Researcher: The target is a fungal glutaredoxin domain-containing protein.

Target sequence: MTRHIYTREAIEIATFLTLSVRTTIKVISSAHHHMGAAFSQSSPRIMSPAVKSKVDKAIADNKIAVFSKSYCPYCKQAKNTLSQLGIKFYVLELDEVDDGAQIQDYLQEKTGQRTVPNIFINGQHLGGNSDLQTKKSTGELEKLLA

Starting minibinder: QSDAEIKAKFARKLKKFLRLVRRFFRDPGSLSEKEMDFLFRFENTAENFTEFIIEREEEQLREERAAATGGGPAPPNQ

In silico complex, binder last:
């Protein structure tokens, strides 16, 4: 009972914070535009060459690359599945890097999937945790790793 | 990275965000290109933290409901 109330309150506070930040940034962006500022600013949605290079290299250099968030239970399940198979895999925790959101934007552009876990095997997009578990259950995962 | 470390890192970034917002409205020309970039990128930082809070509170609630009812795990997060 009490924890259900705290859960709703915590979510309400976090949501209000995000809306407040979004509103504040819109005001700043509008005011910055009106000043005719000399600064050239990249949109958060514009892909930097550094982000593209970082992601493409991680995918190319590793047989298995997992883009993850450290708190995500489905990311944990995917990593546990790969660990139980004894397979070395690369992990990037997007909540622990400054460019994590930009990496997710690029992954969405590249693959159509923004959600984590976002898994690549042999340089090719596998999908998320449900896709990994399905491929394991059908025996296809072992064939991809052979 | 522990939940406490995630919260502490977010708190530090939020403090920086608030300082830069205050400076922007007092003297907009005082912010560097890097500082303006931090302001614009912070929206994604805040969204990621909100997702973290939602998932942790929902996970805790799911565990309580499963313990009370013997029900299965919740569907995968989408």
């Amino acid at each position: 009972m009490t924890r259900h109330i705290y859960t709703r309150e915590a979510i309400e506070i976090a949501t209000f914070l995000t809306l407040s930040v979004r509103t504040t940034i819109k005001v700043i962006s509008s005011a910055h535009h009106h000043m005719g500022a000399a600064f050239s600013q990249s949109s958060p949605r514009i892909m930097s060459p550094a982000v593209k290079s970082k992601v493409d290299k991680a995918i190319a250099d590793n047989k298995i690359a997992v883009f993850s968030k450290s708190y995500c239970p489905y990311c944990k399940q995917a990593k546990n599945t790969l660990s139980q198979l004894g397979i070395k895999f690369y992990v990037l925790e997007l909540d622990e890097v400054d460019d994590g959101a930009q990496i997710q934007d690029y992954l969405q552009e590249k693959t159509g999937q923004r959600t984590v876990p976002n898994i690549f095997i042999n340089g090719q997009h596998l999908g998320g945790n449900s896709d990994l578990q399905t491929k394991k259950s059908t025996g296809e995962l072992e064939k991809l790793l052979a | 990275q522990s939940d406490a470390e995630i919260k502490a890192k977010f708190a530090r970034k939020l403090k920086k965000f608030l300082r830069l917002v205050r400076r922007f409205f007092r003297d907009p020309g005082s912010l560097s290109e890097k500082e303006m970039d931090f302001l614009f990128r912070f929206e994604n930082t805040a969204e990621n933290f909100t997702e973290f809070i939602i998932e942790r509170e929902e996970e805790q609630l799911r565990e309580e409901r499963a313990a009370a009812t013997g029900g299965g795990p919740a569907p995968p997060n989408q």

Modeller: All structures and binding effects here are predictions from evaluating modelled interfaces, not measurements.

Researcher: The first step makes F40→E, Q60→E and P76→K in the binder. F40 rests against target I25, I28, S29 and Q41, Q60 grazes target R3, and P76 meets target Y74. What happens?

Modeller: The variant is predicted to bind worse, with no reliable pose. A charge beside two isoleucines is a plausible cause, though the substitutions cannot be separated.

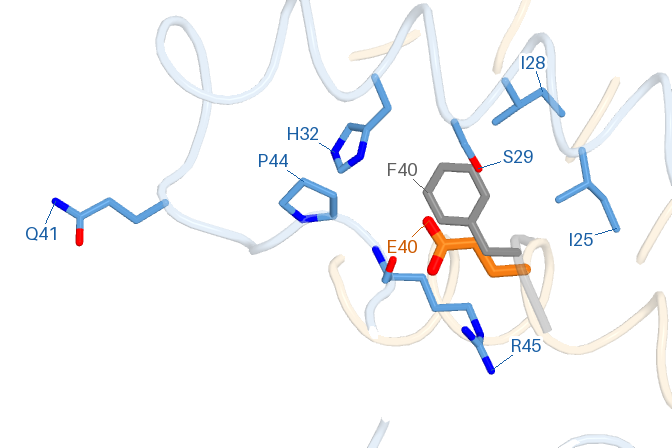
Binder F40→E near target I25, I28 and S29, with the old side chain gray, the new one orange and target residues blue. The close-ups each come from a single predicted structure, whose polar contacts are dashed; the text goes by what most predictions agree on, which may be fewer bonds.

Researcher: What about E33→D with P76→V? Of these, only P76 has a steady contact, with target Y74.

Modeller: The pair is predicted to be neutral. Neither new residue holds a contact, and binder R56 loses its hydrogen bond to the backbone of target Y71, apparently at little cost.

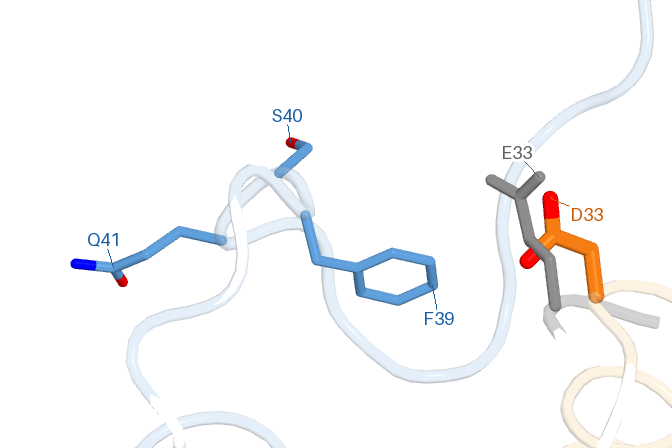
Binder E33→D near target F39, S40 and Q41.

Researcher: And R41→Q, R65→K and P76→K? R41 touches target Q102, P76 touches target Y74, and R65 has no steady partner.

Modeller: Predicted binding is about the same. Binder Q41 only brushes target D98, neither lysine engages, and binder N48 and R56 lose hydrogen bonds. Those contacts seem dispensable here.

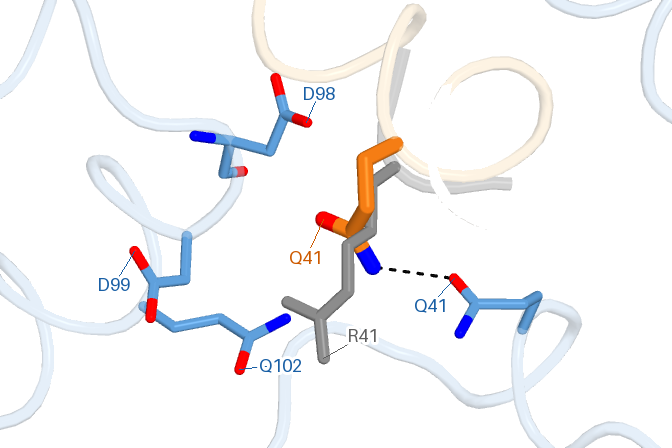
Binder R41→Q near target D98 and Q102.

Researcher: Next come F17→L and L39→W. F17 lies against target V21, T24 and I25, and L39 against target I28.

Modeller: This is expected to be a much weaker binder, and its placement is uncertain. Tryptophan may crowd the target helix, or leucine may leave a gap.

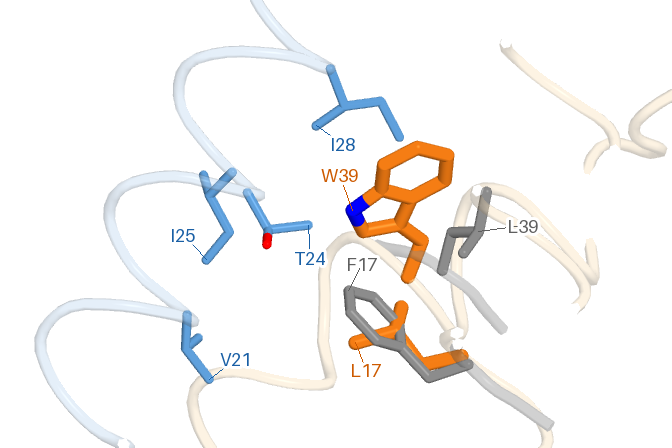
Binder F17→L and L39→W near target V21, T24, I25 and I28.

Researcher: How about K9→E, F40→M and F52→L? K9 skims target D95 and E96, F40 covers the patch around target I25, and F52 meets target Y71.

Modeller: They are predicted to be deleterious. No dependable pose emerges, so repulsion between acids and lost aromatic packing are only possibilities.

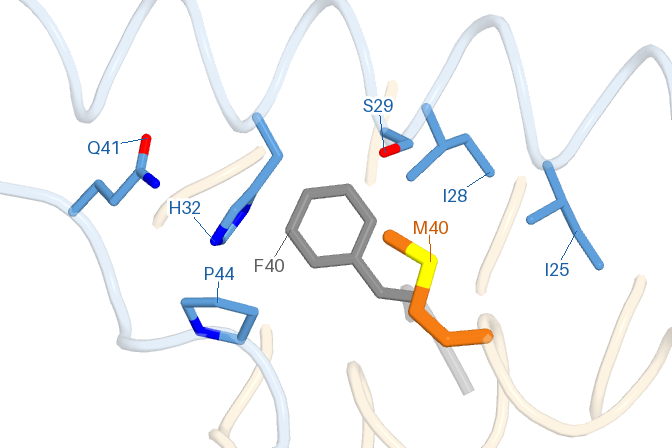
Binder F40→M near target I25, I28 and S29.

Researcher: Take Q1→H, F25→L and N48→W. Q1 grazes target S70 and E96, F25 contacts target V27 and I28, and N48 hydrogen-bonds to target K69 and Y71.

Modeller: Binding is predicted to be worse, so the start remains the parent sequence. The geometry is unresolved, but tryptophan may be too bulky for that polar site.

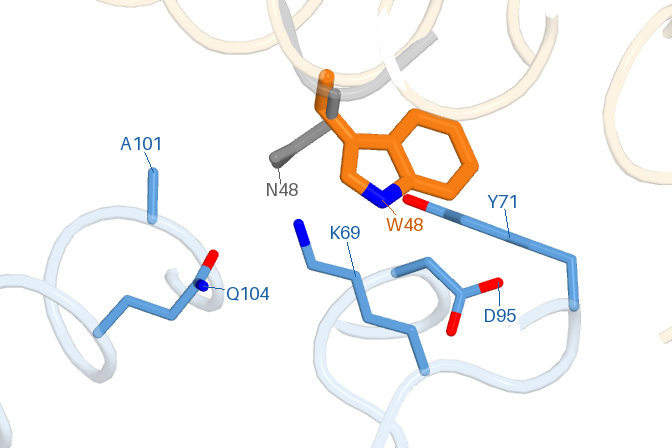
Binder N48→W, overlaid on the parent's pose, near target K69, Y71 and D95.

Researcher: What of E51→D, E57→Y and P73→A? E51 forms a salt bridge with target K69. E57 hydrogen-bonds to target T7 and touches target A10, while binder P73 has no steady contact.

Modeller: The set is predicted to be beneficial and gives the new parent sequence. D51 keeps the bridge and A73 stays unengaged. Y57 spreads over target Y6, T7, R8 and I11, and binder Q60 gains hydrogen bonds to target H4 and the Y6 backbone. The ring's broader packing is a likely contributor, though it is not isolated.

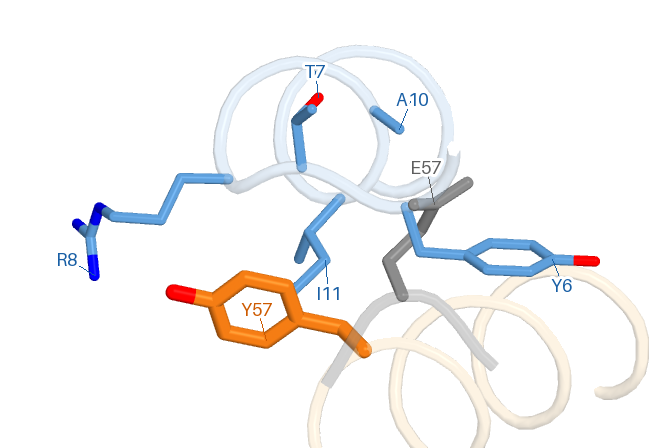
Binder E57→Y near target Y6, T7, R8 and I11.

Researcher: Then D51→E and E55→M? D51 pairs with target K69, and E55 rests on target P73.

Modeller: This is expected to be a much stronger binder, and it becomes the parent sequence. E51 keeps the bridge and adds packing and a hydrogen bond with target Y71. M55 covers target Y71, C72 and P73. Glutamate's reach and methionine's flexible, nonpolar chain may both suit this surface.

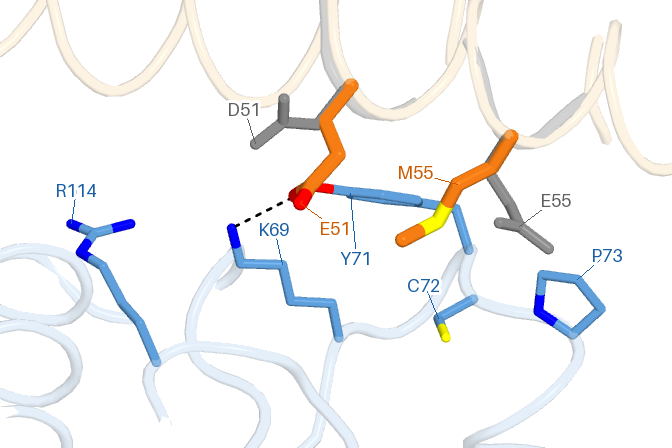
Binder D51→E and E55→M near target K69, Y71, C72 and P73.

Researcher: Now F17→W, F40→L and N77→D. F17 touches target V21 and I25, F40 spans target I25, I28, S29 and Q41, and N77 meets target S130.

Modeller: The step is predicted to be neutral and is not kept. W17 contacts target V21 and T24, L40 retains only target S29, and D77 hydrogen-bonds to target S130. Binder R41 trades its salt bridge with target D98 for a bond to that residue's backbone. Some hydrophobic swaps seem tolerable, unless gains mask losses.

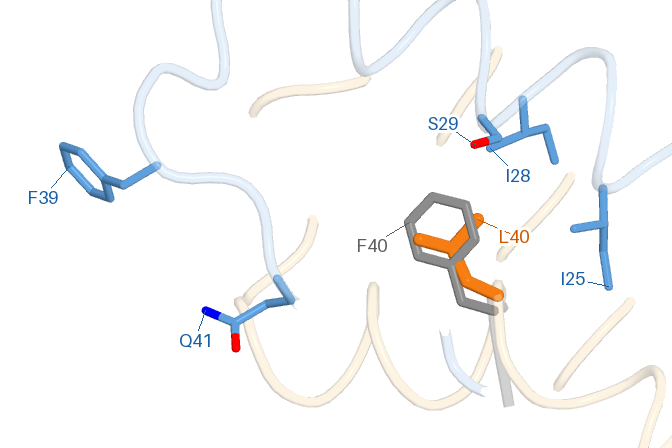
Binder F40→L near target I25, I28 and S29.

Researcher: What do N48→Y and R56→Y do? N48 bonds to target K69 and Y71. R56 lies against target Y6 and Y71, bonding to the latter's backbone.

Modeller: They are predicted to be strongly deleterious. The binder shifts, Y48 bonds to target Q104 instead, and Y56 merely grazes target R3. Binder D3 and K7 lose their hydrogen bonds to target Y6. The rings probably do not fit the parent's arrangement.

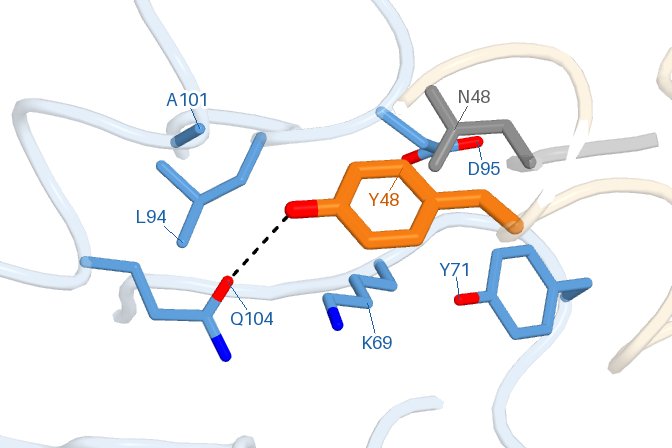
Binder N48→Y near target K69, Y71, D95 and Q104.

Researcher: And K7→I with R41→T? K7 packs against and hydrogen-bonds to target Y6, and R41 forms a salt bridge with target D98.

Modeller: The variant is predicted to bind much worse. I7 scarcely reaches target I5 and Y6, and T41 has no steady contact. Since the bridge disappears in an earlier neutral step, losing the hold on Y6 seems the likelier cause.

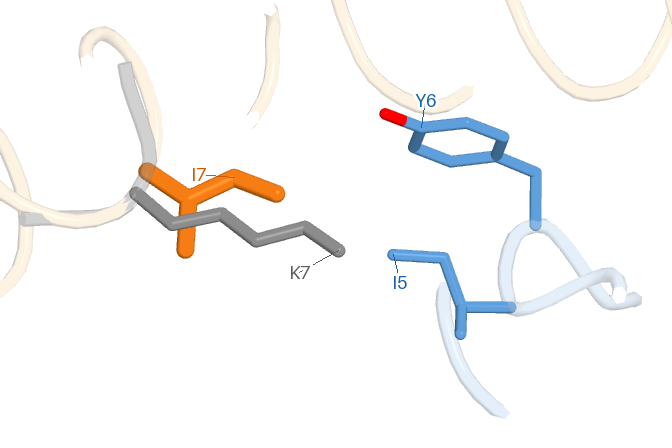
Binder K7→I near target I5 and Y6, with the parent overlaid on the new pose.

Researcher: Consider T50→S and F52→I. T50 hydrogen-bonds to target T18 and the backbone of target A14, and F52 leans on target Y71.

Modeller: A much weaker binder is expected. S50 still touches A14 but loses both bonds, I52 still meets Y71, and binder K7 loses its bond to target Y6. Threonine's methyl may orient its hydroxyl, although the missing ring could also matter.

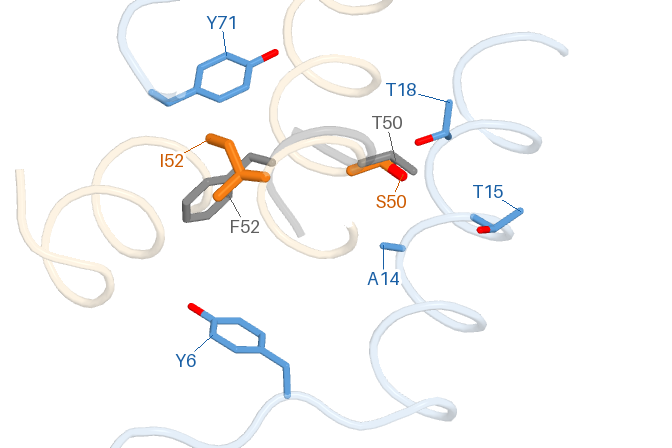
Binder T50→S and F52→I near target A14, T18 and Y71.

Researcher: What about V21→S, A46→Q and R56→N? Binder V21 touches target T24 and I28, A46 bonds through its backbone to target T18, and R56 spans target Y6 and Y71.

Modeller: Predicted binding is far worse. S21 makes only glancing contact, Q46 lies against target L17, T18 and V21, and N56 keeps only Y6. Binder F10 and L14 leave target L17, and binder K7 loses its bond to Y6. Glutamine may wedge the first helix away, among other possible causes.

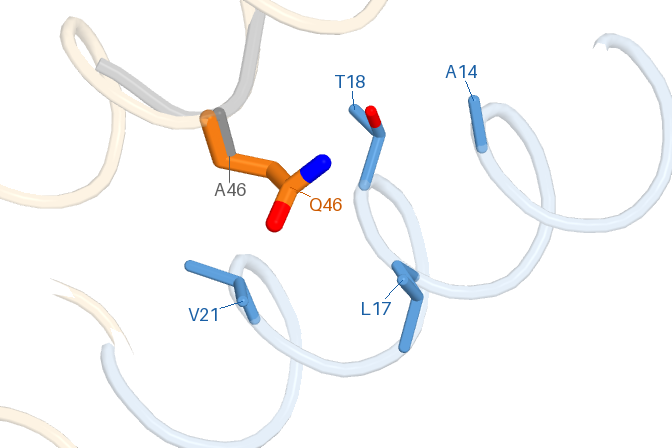
Binder A46→Q near target L17, T18 and V21.

Researcher: Next are L14→P and R56→M. L14 contacts target L17, and R56 links target Y6 and Y71.

Modeller: The pair is predicted to be highly deleterious, with no trustworthy pose. Proline probably disrupts the first helix, and methionine lacks arginine's hydrogen-bond donors.

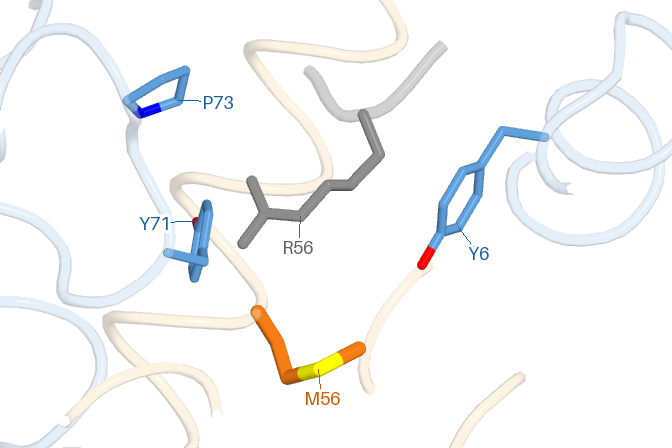
Binder R56→M, overlaid on the parent's pose, near target Y6, Y71 and P73.

Researcher: How do E51→D and M55→A fare? E51 engages target K69 and Y71, and M55 covers target Y71, C72 and P73.

Modeller: This variant is predicted to bind worse. D51 keeps the salt bridge but loses the hydrogen bond to Y71, and A55 reaches only P73. Length appears to matter at one or both positions.

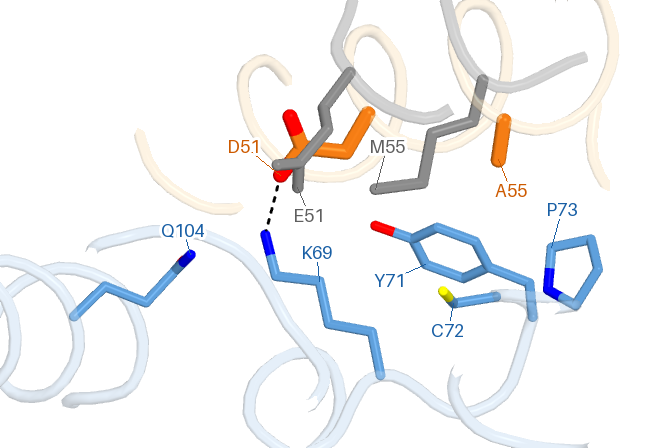
Binder E51→D and M55→A near target K69, Y71, C72 and P73.

Researcher: And F25→L, A46→N and M55→V? F25 rests on target V27 and I28, A46 on target T18, and M55 on target Y71 through P73.

Modeller: It is expected to be a far weaker binder and cannot be placed reliably, so contacts offer no explanation. Both F25→L and a larger residue at 46 recur in unfavorable variants, but never alone.

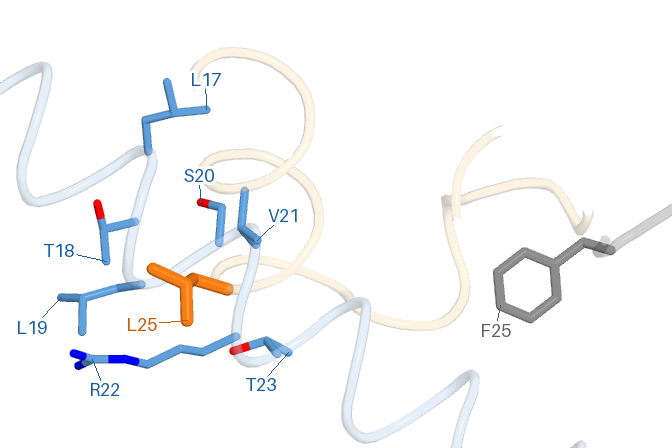
Binder F25→L, overlaid on the parent's pose, with target L17 through T23 drawn.

Researcher: What of D37→T and P76→I? D37 touches target Q41, and P76 touches target Y74.

Modeller: They are predicted to be neutral, and the parent sequence stays. Both contacts vanish, suggesting that they contribute little.

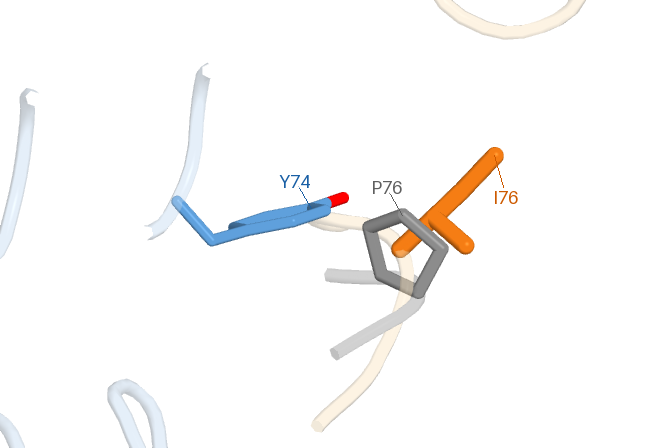
Binder P76→I with target Y74.

Researcher: Take F40→Y, R41→K and E51→D. F40 covers target I25, I28, S29 and Q41, R41 pairs with target D98, and E51 engages target K69 and Y71.

Modeller: The combination is predicted to be deleterious. Y40 hydrogen-bonds to target H32 but gives up I28 and Q41. Both salt bridges persist, while D51 loses Y71. The cost may lie in reduced contact at 40 or 51.

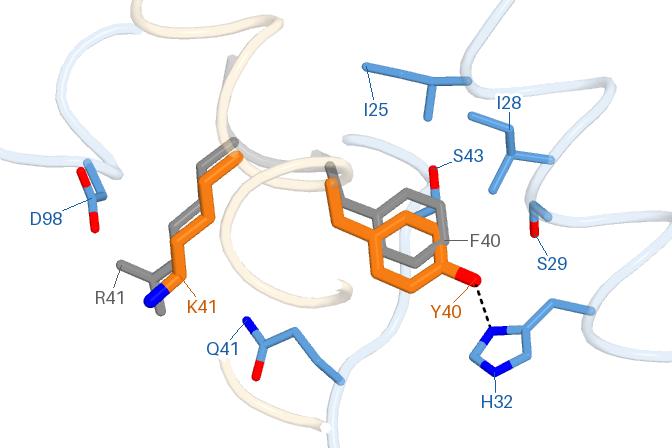
Binder F40→Y and R41→K near target I25, S29, H32 and D98.

Researcher: Which design is best overall?

Modeller: The one from the eighth step, predicted to bind far better than the start. It carries E55→M, E57→Y and P73→A, with glutamate restored at 51.

Final sequence: QSDAEIKAKFARKLKKFLRLVRRFFRDPGSLSEKEMDFLFRFENTAENFTEFIIMRYEEQLREERAAATGGGAAPPNQ

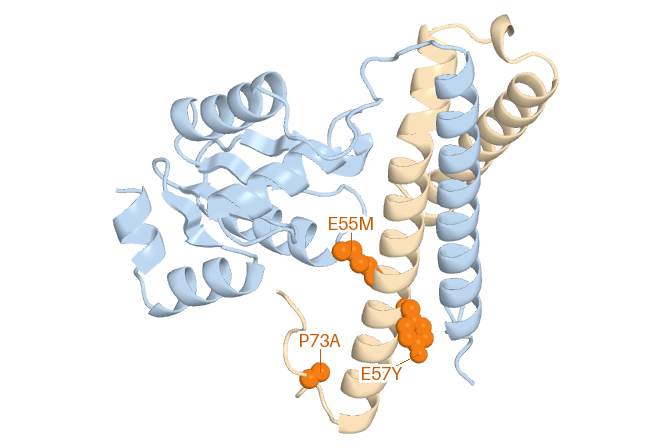
The whole final complex, with the target pale blue, the binder pale orange and side chains that differ from the start as orange spheres.

Researcher: What does this target want from a binder?

Modeller: The substitutions come in groups, so individual preferences are inferences. The predictions favor a hydrophobic face along the target helix from L17 to H32, supplied by binder F10, L14, F17, V21, F24, F25, L39 and F40. Beside target T18, they favor a small residue at binder 46 and a hydrogen-bonding threonine at 50.

Around target K69 to P73, they favor binder N48 and E51 for polar bonds, with F52 and M55 for packing. Around target Y6, they favor aromatic Y57 and the long hydrogen-bond donors K7 and R56 on the binder.

Binder positions 33, 37, 65 and 76 look tolerant. The predictions argue against charge at 40, added bulk at 39, 46 or 48, proline within the first helix, and shortening the side chains that reach target Y6 and Y71.